# Designing a minibinder against GspL

GspL is a protein of the type II secretion system in Gammaproteobacteria, and the sequence used here may be one domain of it. The site combines an exposed strand edge with a largely hydrophobic surface formed by neighboring strands and a helix.

Target sequence: MSSILEIFFPLCAADPIHWQRRTPDVEHGIWSDVANEQLQQWLQTDAIRLYIPGEWISVWQVELPDVARKQIPTILPALLEEELNQDIDELHFAPLKIDQQLATVAVIHQQHMRNIAQWLQANGITRATVAPD

Starting binder, 76 residues: SSSSSSALSFSFSPVKDDDDDDDVVDATIDFAKLKGLSEEEKENARKFLEKFMEKYPNSPGAILAALLLHWLYTNQ

Folding the sequences together gives this model.
Amino acid sequence: MSSILEIFFPLCAADPIHWQRRTPDVEHGIWSDVANEQLQQWLQTDAIRLYIPGEWISVWQVELPDVARKQIPTILPALLEEELNQDIDELHFAPLKIDQQLATVAVIHQQHMRNIAQWLQANGITRATVAPD
Amino acid sequence: SSSSSSALSFSFSPVKDDDDDDDVVDATIDFAKLKGLSEEEKENARKFLEKFMEKYPNSPGAILAALLLHWLYTNQ
């Protein structure tokens, strides 16, 4: 069994990031802004697995107008604006699948993505597996 | 063809656990390799994501990985 360091992003920003590591016994704790000495060692030896709250991601299906494929990313925010009662300038739209006239689009608030990226950089993590929690 | 898929150094780790989940797919992302992509490399990443999502269209892990990958190459 290979060692895996699991890291759990909290649904609520006020809550701390948690970690768990499988050994003969399960160890767990709270992640501060800077990894302590033990966590720094595990970051070098373990496979890293990030759990992201599934509630941050919504998936939508939208019917596309007859436009060139290059135009689809540009028009997606406007196409979904009526369905999303949110400021589309604050959202990230990822087209996952386009089947002729039907697009499947994942949507997440940009601040969640920036927070994840900043956390990875602060901890020197260059490679990780991601999964929804 | 002169380009390799260096910007697409993802590995799939399909988690067929020994005891419960059936179609859980996880993706490992190399964040350092997603910086400074040319327009050709971005197009290759887009094509990779299309094929990845065709293979795992309903996997929550695949959806998350695709979303994160898309954000990384479109915002860098």

The binder's second strand pairs with target A128 and V130, while its third helix lies across the surface around target I57, L96 and M113. All structures and binding outcomes here are computed, not measured. Each variant is built on and compared with the working design, meaning the best so far. Changes always refer to binder residues.

## D30A

D30, on the binder's second strand, forms a salt bridge with target R127. In summary, D30A is a large predicted setback. No reliable bound structure emerges, and the change is dropped. Alanine cannot pair with arginine, so the likely cost is an attraction that helps hold the strand in place.

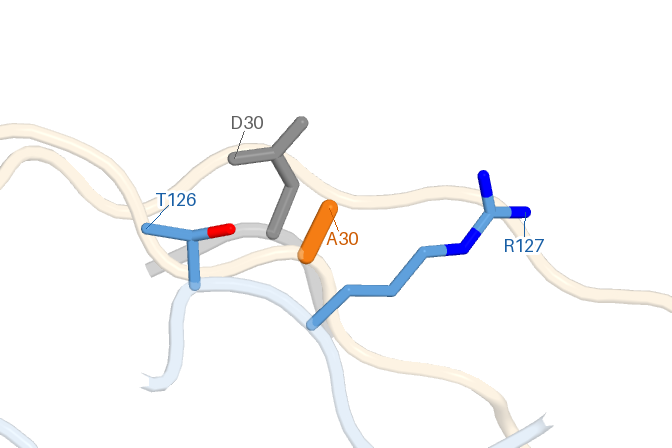
D30A beside target T126 and R127, with the old side chain in gray, the new one in orange and target residues in blue. Throughout, dashed lines are the polar contacts of just the one model drawn; the text goes by what most predictions agree on, which may be fewer bonds.

## A27I, H70I and W71N

A27 on the second strand shares a backbone hydrogen bond with target V130. On the third helix, H70 and W71 both bond to target H92, with H70 also touching target A94 and P95, and W71 touching target M113, R114 and A117. The takeaway is that predicted binding deteriorates sharply. The binder has no dependable placement, and the set is discarded. Losing tryptophan's broad ring is a plausible cause, but the three effects cannot be separated.

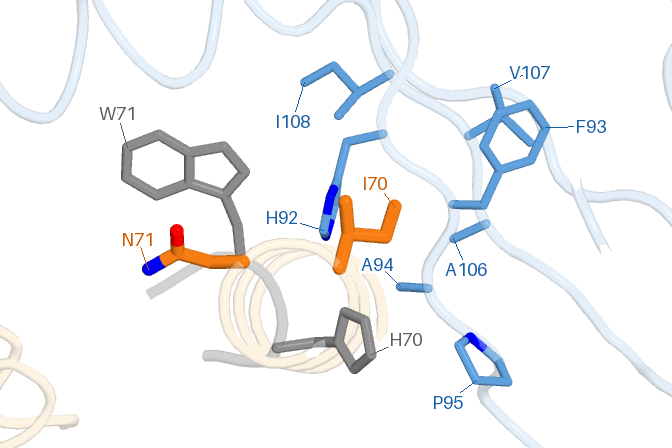
H70I and W71N laid onto the earlier pose, near target H92, A94 and P95.

## F31N

F31, in the first helix, rests against target L120, T126 and R127, and its backbone bonds to that of T126. Relative to the working design, F31N makes a far poorer predicted binder. The modelled complex becomes uncertain, so F31 stays. A small polar amide probably cannot replace a phenyl ring against leucine.

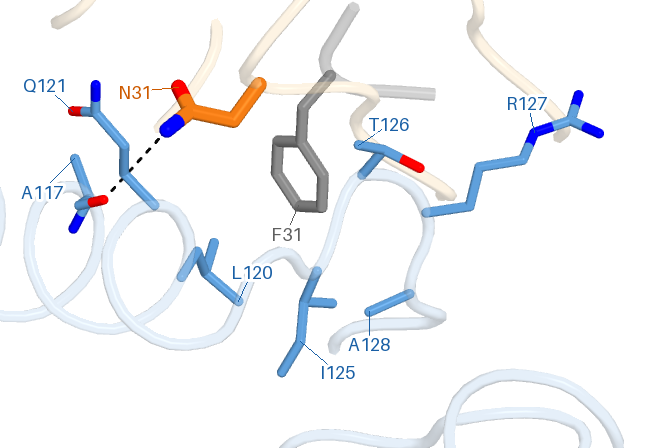
F31N among target L120, I125, T126 and R127.

## I63Y

I63, on the third helix, touches target L96. Looking at I63Y, the predicted verdict is strongly unfavorable. No convincing binding mode remains, and isoleucine is kept. Tyrosine may be too long, or too polar at its tip, for this aliphatic contact.

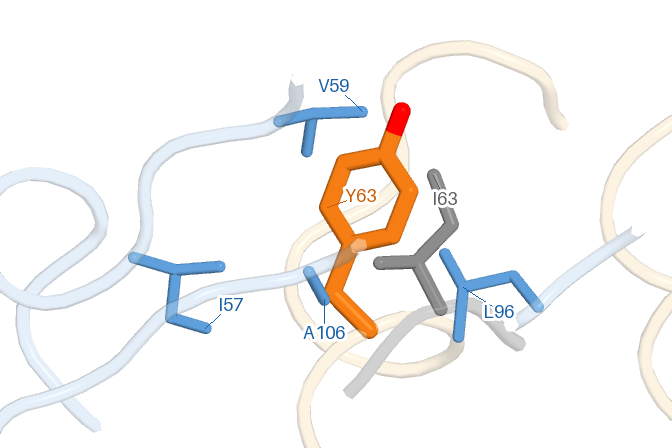
I63Y with target I57, V59, L96 and A106.

## T28D, E50D and L67F

T28 on the second strand touches target R127 and hydrogen-bonds to T129, while E50 on the second helix has no stable partner. L67 on the third helix sits among target I57, A94, A106, I108 and M113. In summary, the trio is a major computed setback. It gives no trustworthy complex and is dropped. Phenylalanine could crowd the hollow that leucine fills, and aspartate suits strands poorly, though no change is tested alone.

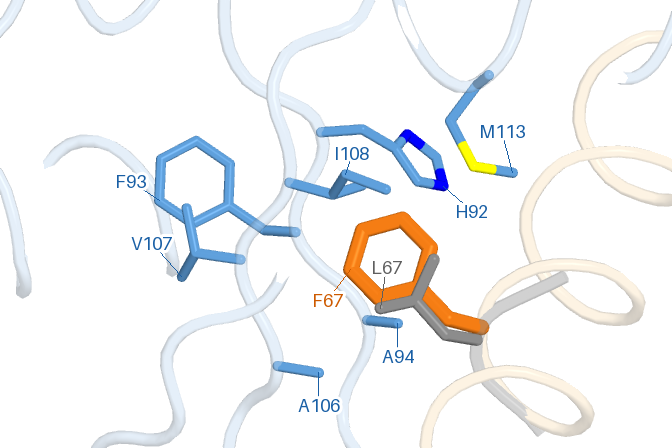
L67F near target A94, A106, I108 and M113.

## A27T and W71T

A27 pairs with the backbone of target V130, and W71 spans target H92, M113, R114 and A117. The takeaway for this pair is a steep decline in predicted binding. With no credible docked arrangement, neither change is kept. Threonine can still make backbone bonds but covers much less surface than tryptophan, which makes position 71 the likelier, though unproven, cause.

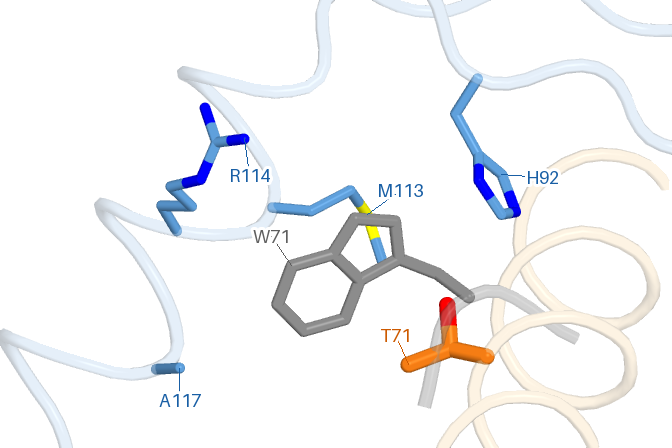
W71T facing target H92, M113, R114 and A117.

## D30F and E50L

D30 pairs its charge with target R127, whereas E50 has no lasting contact. Relative to the working design, this variant is expected to bind far more poorly. Its position on the target is unresolved, and both acids stay. As with D30A, a lost salt bridge may be responsible, though E50L could contribute.

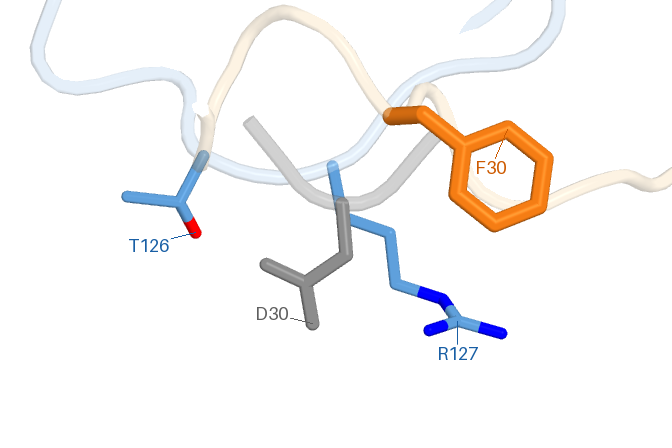
D30F laid onto the earlier pose beside target T126 and R127.

## L64H

L64, on the third helix, nestles among target I52, I57, V130, A131 and P132. For L64H, the computed verdict is heavily unfavorable. No well-defined interface forms, so leucine remains. Burying a polar imidazole among these nonpolar side chains probably leaves its hydrogen-bonding groups unsatisfied.

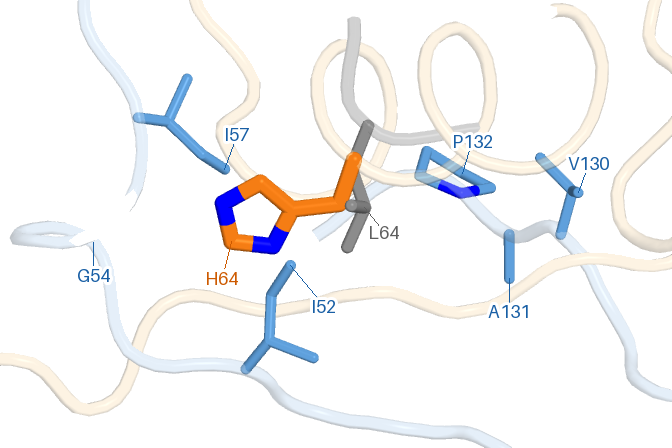
L64H surrounded by target I52, I57, V130, A131 and P132.

## D30W and W71V

D30 supplies the salt bridge to target R127, and W71 lies between target H92 and the helix carrying M113. In summary, the pair is a large predicted setback. The binder cannot be placed reliably, and the variant is set aside. Removing both a charge pair and a broad ring plausibly loosens two separate parts of the interface.

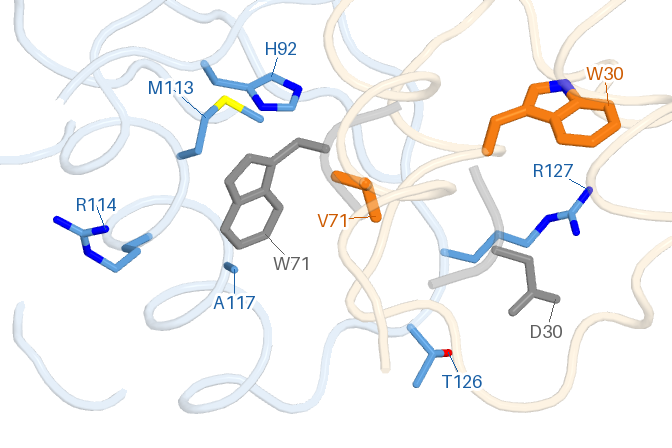
W71V and D30W laid onto the earlier pose, with target H92, M113, T126 and R127.

## A32V and L67Y

A32 in the first helix only grazes target T126, while L67 fills the hollow around target I57, A106 and I108. The takeaway is that modelled binding falls a long way. No secure complex results, and neither change is retained. Both variants with an aromatic residue at 67 fare badly, suggesting limited room, although each carries other changes.

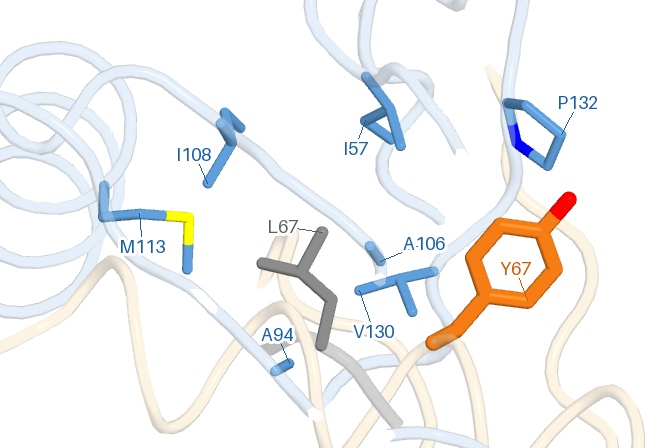
L67Y laid onto the earlier pose among target I57, A94, A106 and I108.

## T28Q and D30T

T28 hydrogen-bonds to target T129, and both T28 and D30 contact target R127. Relative to the working design, the pair gives a much weaker predicted binder. Its bound structure is uncertain, so the starting sequence stands. Threonine at 30 lacks the charge, and glutamine at 28 may be too long to reproduce the short hydrogen bond.

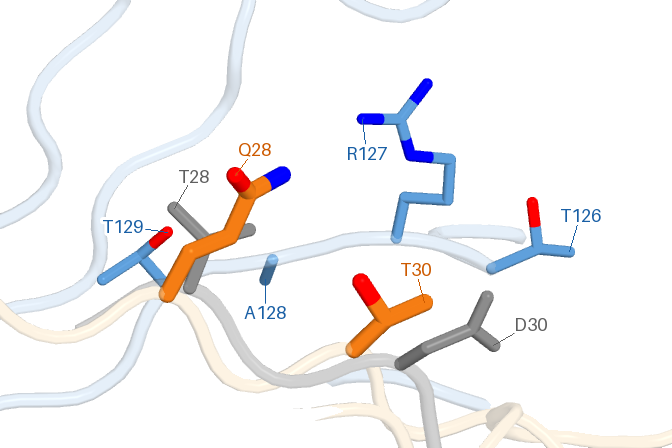
T28Q and D30T alongside target T126, R127, A128 and T129.

## A66V

A66, on the third helix, just brushes target L96. Looking at A66V, the predicted verdict is favorable, and this becomes the working design. V66 now sits firmly against L96. Binder F31 gains target I125 and binder I63 gains target V59, while binder L67 loses target M113. Valine's two extra methyl groups probably close a small hydrophobic gap.

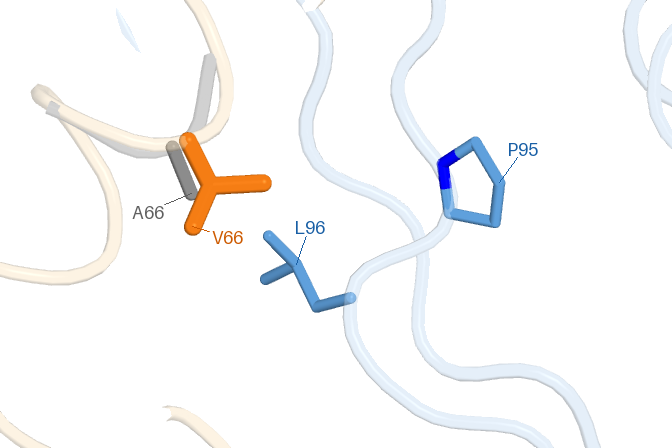
A66V next to target P95 and L96.

## S3A, L68M and T74D

S3 in a loop and T74 on the third helix have no consistent contacts, and L68 on that helix touches target M113. The takeaway is that predicted binding improves, and all three changes carry forward.

M68 reaches target V130 as well as M113, D74 skims target H92, and A3 stays free. Binder L67 trades target A94 for H92, binder F31 loses target I125, and the salt bridge from D30 to target R127 disappears, so that bridge is not always required. Flexible methionine may help by linking two nonpolar patches, but its share of the gain is not isolated.

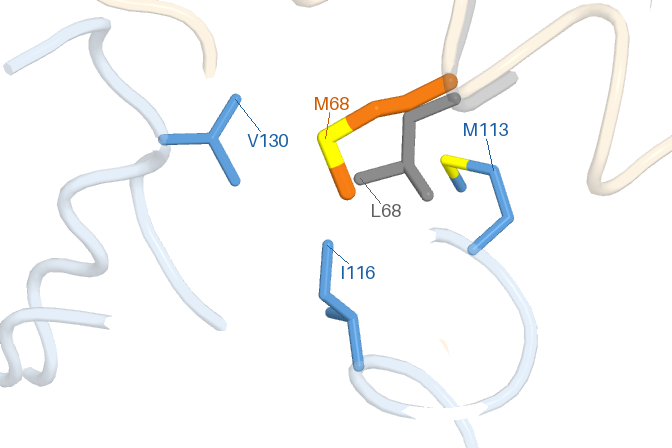
L68M with target M113, I116 and V130.

## G61N

G61, early in the third helix, makes glancing contact with target P132. Relative to the working design, G61N makes a poorer predicted binder, and this variant is dropped. N61 hydrogen-bonds to the backbone of target A131, and binder F52 and Y56 gain contacts nearby. However, binder I29 loses target V130, and binder L64 loses target I57 and V130. The new bond seems to come at the expense of more valuable packing.

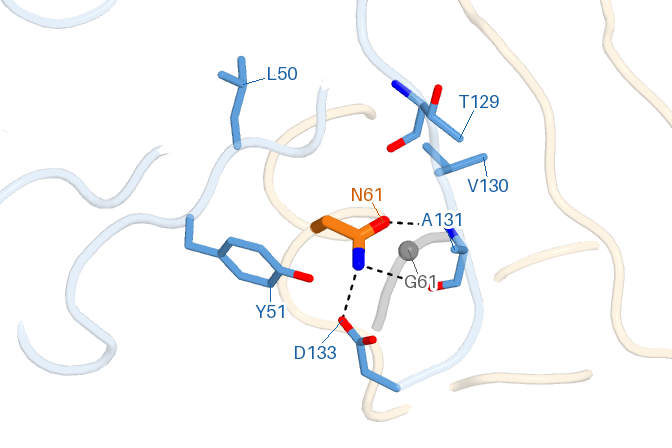
G61N near target T129, V130 and A131, with the old binder laid onto the new pose.

## H70T

In the working design, H70 lies against target A94 and P95. For H70T, the computed verdict is neutral, and histidine stays. T70 hydrogen-bonds to target H92, while binder L67 exchanges target H92 for A94 and V107. The new contacts appear to roughly offset those of the ring.

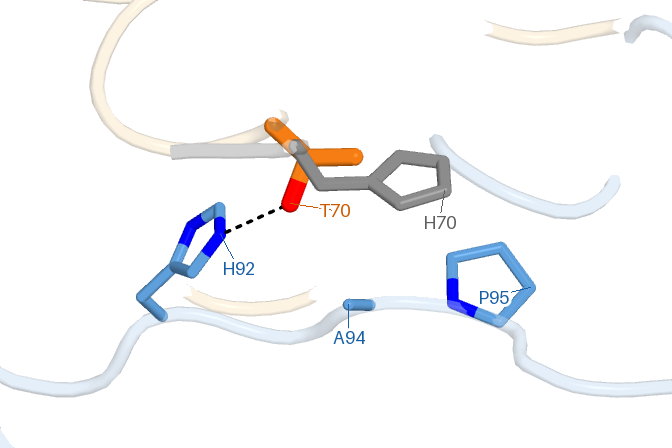
H70T beside target H92, A94 and P95.

## A27V and G61N

A27 makes its backbone bond to target V130, and G61 lightly touches target P132. In summary, the pair is a predicted improvement, and both changes join the working design.

V27 keeps the backbone bond, and N61 rests against target A131 without the hydrogen bond seen before. Binder T28 gains target A128, and D30 recovers its salt bridge with target R127. Because G61N alone is unfavorable, A27V makes the difference in this setting, perhaps because valine favors strand geometry. Whether N61 adds anything is unknown. Isoleucine and threonine also favor strands, but the variants carrying them at 27 also lose W71, which could mask any benefit.

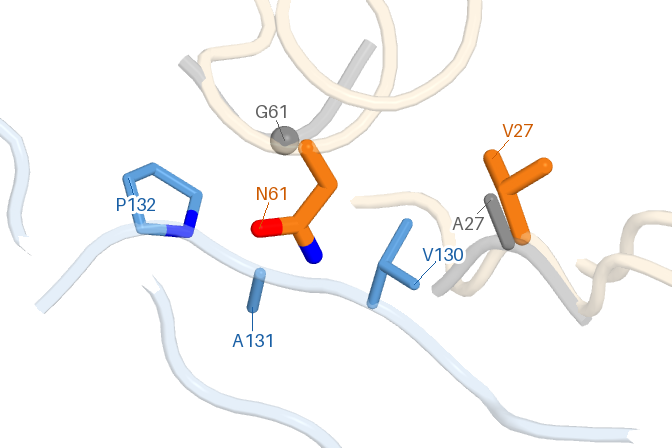
A27V and G61N with target V130, A131 and P132.

## E50K and W71M

E50 now forms a salt bridge with target R69. W71 contacts target H92, M113, R114 and A117 and hydrogen-bonds to target Q110. The takeaway is that predicted binding deteriorates severely. No reliable complex is found, and both changes are rejected. Lysine may repel the arginine, and methionine offers neither the indole's flat face nor its hydrogen-bond donor, so either could be responsible.

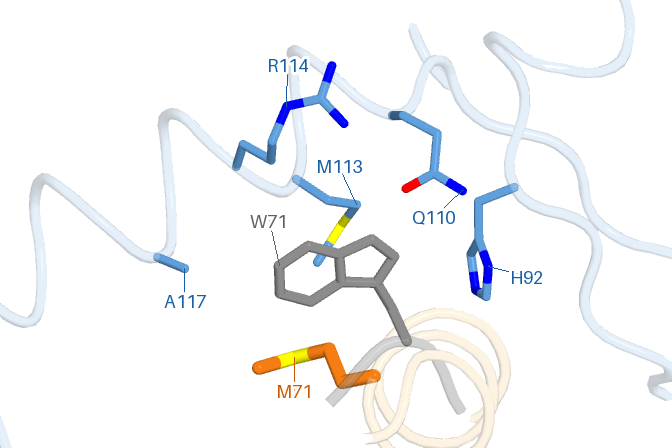
W71M laid onto the earlier pose near target H92, Q110, M113 and R114.

## D22L and V24K

D22 and V24 lie in the loop before the second strand, with no persistent target contact. Relative to the working design, this variant is predicted to be about equivalent, and it is not adopted. Neither new side chain engages the target, which probably explains why the shift in charge matters little.

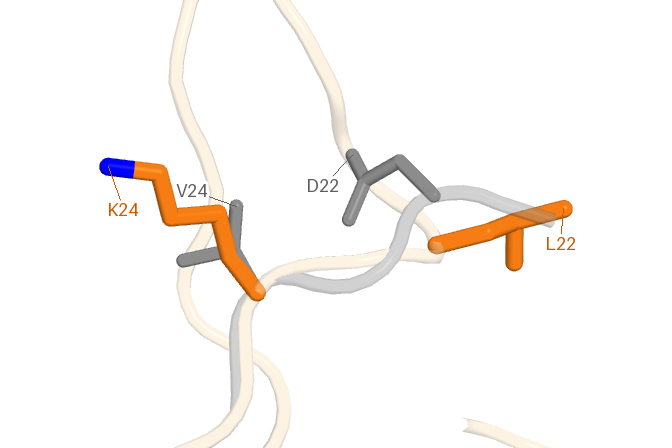
D22L and V24K, with no target residue close enough to be drawn.

## Y73L

Y73, near the end of the third helix, has no regular partner on the target. Looking at Y73L, the predicted verdict is neutral, so tyrosine remains. L73 also stays clear of the interface, which may explain the tolerance. Binder L67 regains target A94 and binder H70 bonds to the backbone of target P95, without evident benefit.

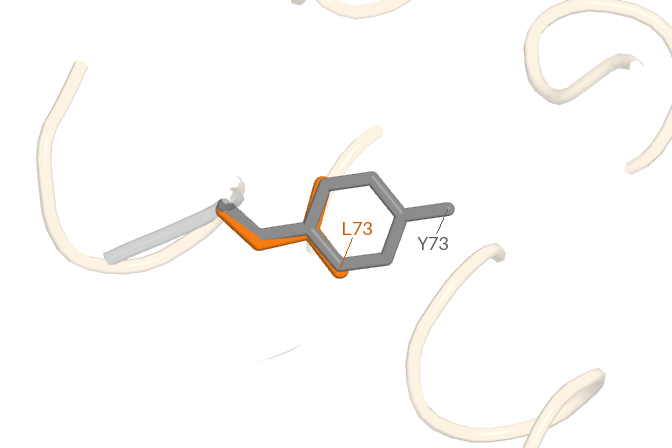
Y73L, with no target residue near enough to be shown.

## The resulting design

The best design comes from the A27V and G61N variant and also carries S3A, A66V, L68M and T74D. It is predicted to bind far better than the start, and its interface is modelled with confidence.

Final sequence: SSASSSALSFSFSPVKDDDDDDDVVDVTIDFAKLKGLSEEEKENARKFLEKFMEKYPNSPNAILAVLMLHWLYDNQ

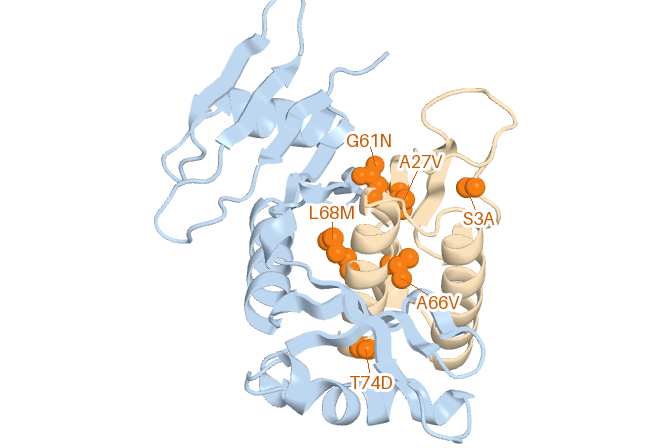
The whole final complex, with the target in pale blue, the binder in pale orange and side chains that differ from the start as orange spheres.

## What GspL wants from a binder

The predictions favor a strand that pairs with the target's edge, using the backbones of binder V27, I29 and the adjoining F31 to bond to target V130, A128 and T126. Polar side chains complement this edge, with binder D26 meeting target R49, T28 meeting target T129 and D30 meeting target R127. Position 31 appears to need a large nonpolar group against target L120.

On the third helix, the predictions favor closely fitting, nonaromatic hydrophobic residues. Binder I63 and V66 cover target L96, L64 and L67 fill the surface around target I57, and M68 links target M113 and V130. Tryptophan is favored at 71, since every variant replacing it fares far worse, although always alongside other changes. An acid at binder position 50 suits target R69.

The changes to avoid, as modelled, are polar residues at binder positions 31 and 64, aromatic bulk at 63 and probably 67, and loss of D30 or W71. Binder positions 22, 24 and 73 tolerate the replacements tried, and 70 accepts threonine. Predicted gains accompany modest nonpolar changes beside existing contacts, whereas a new hydrogen bond that displaces packing is not favored.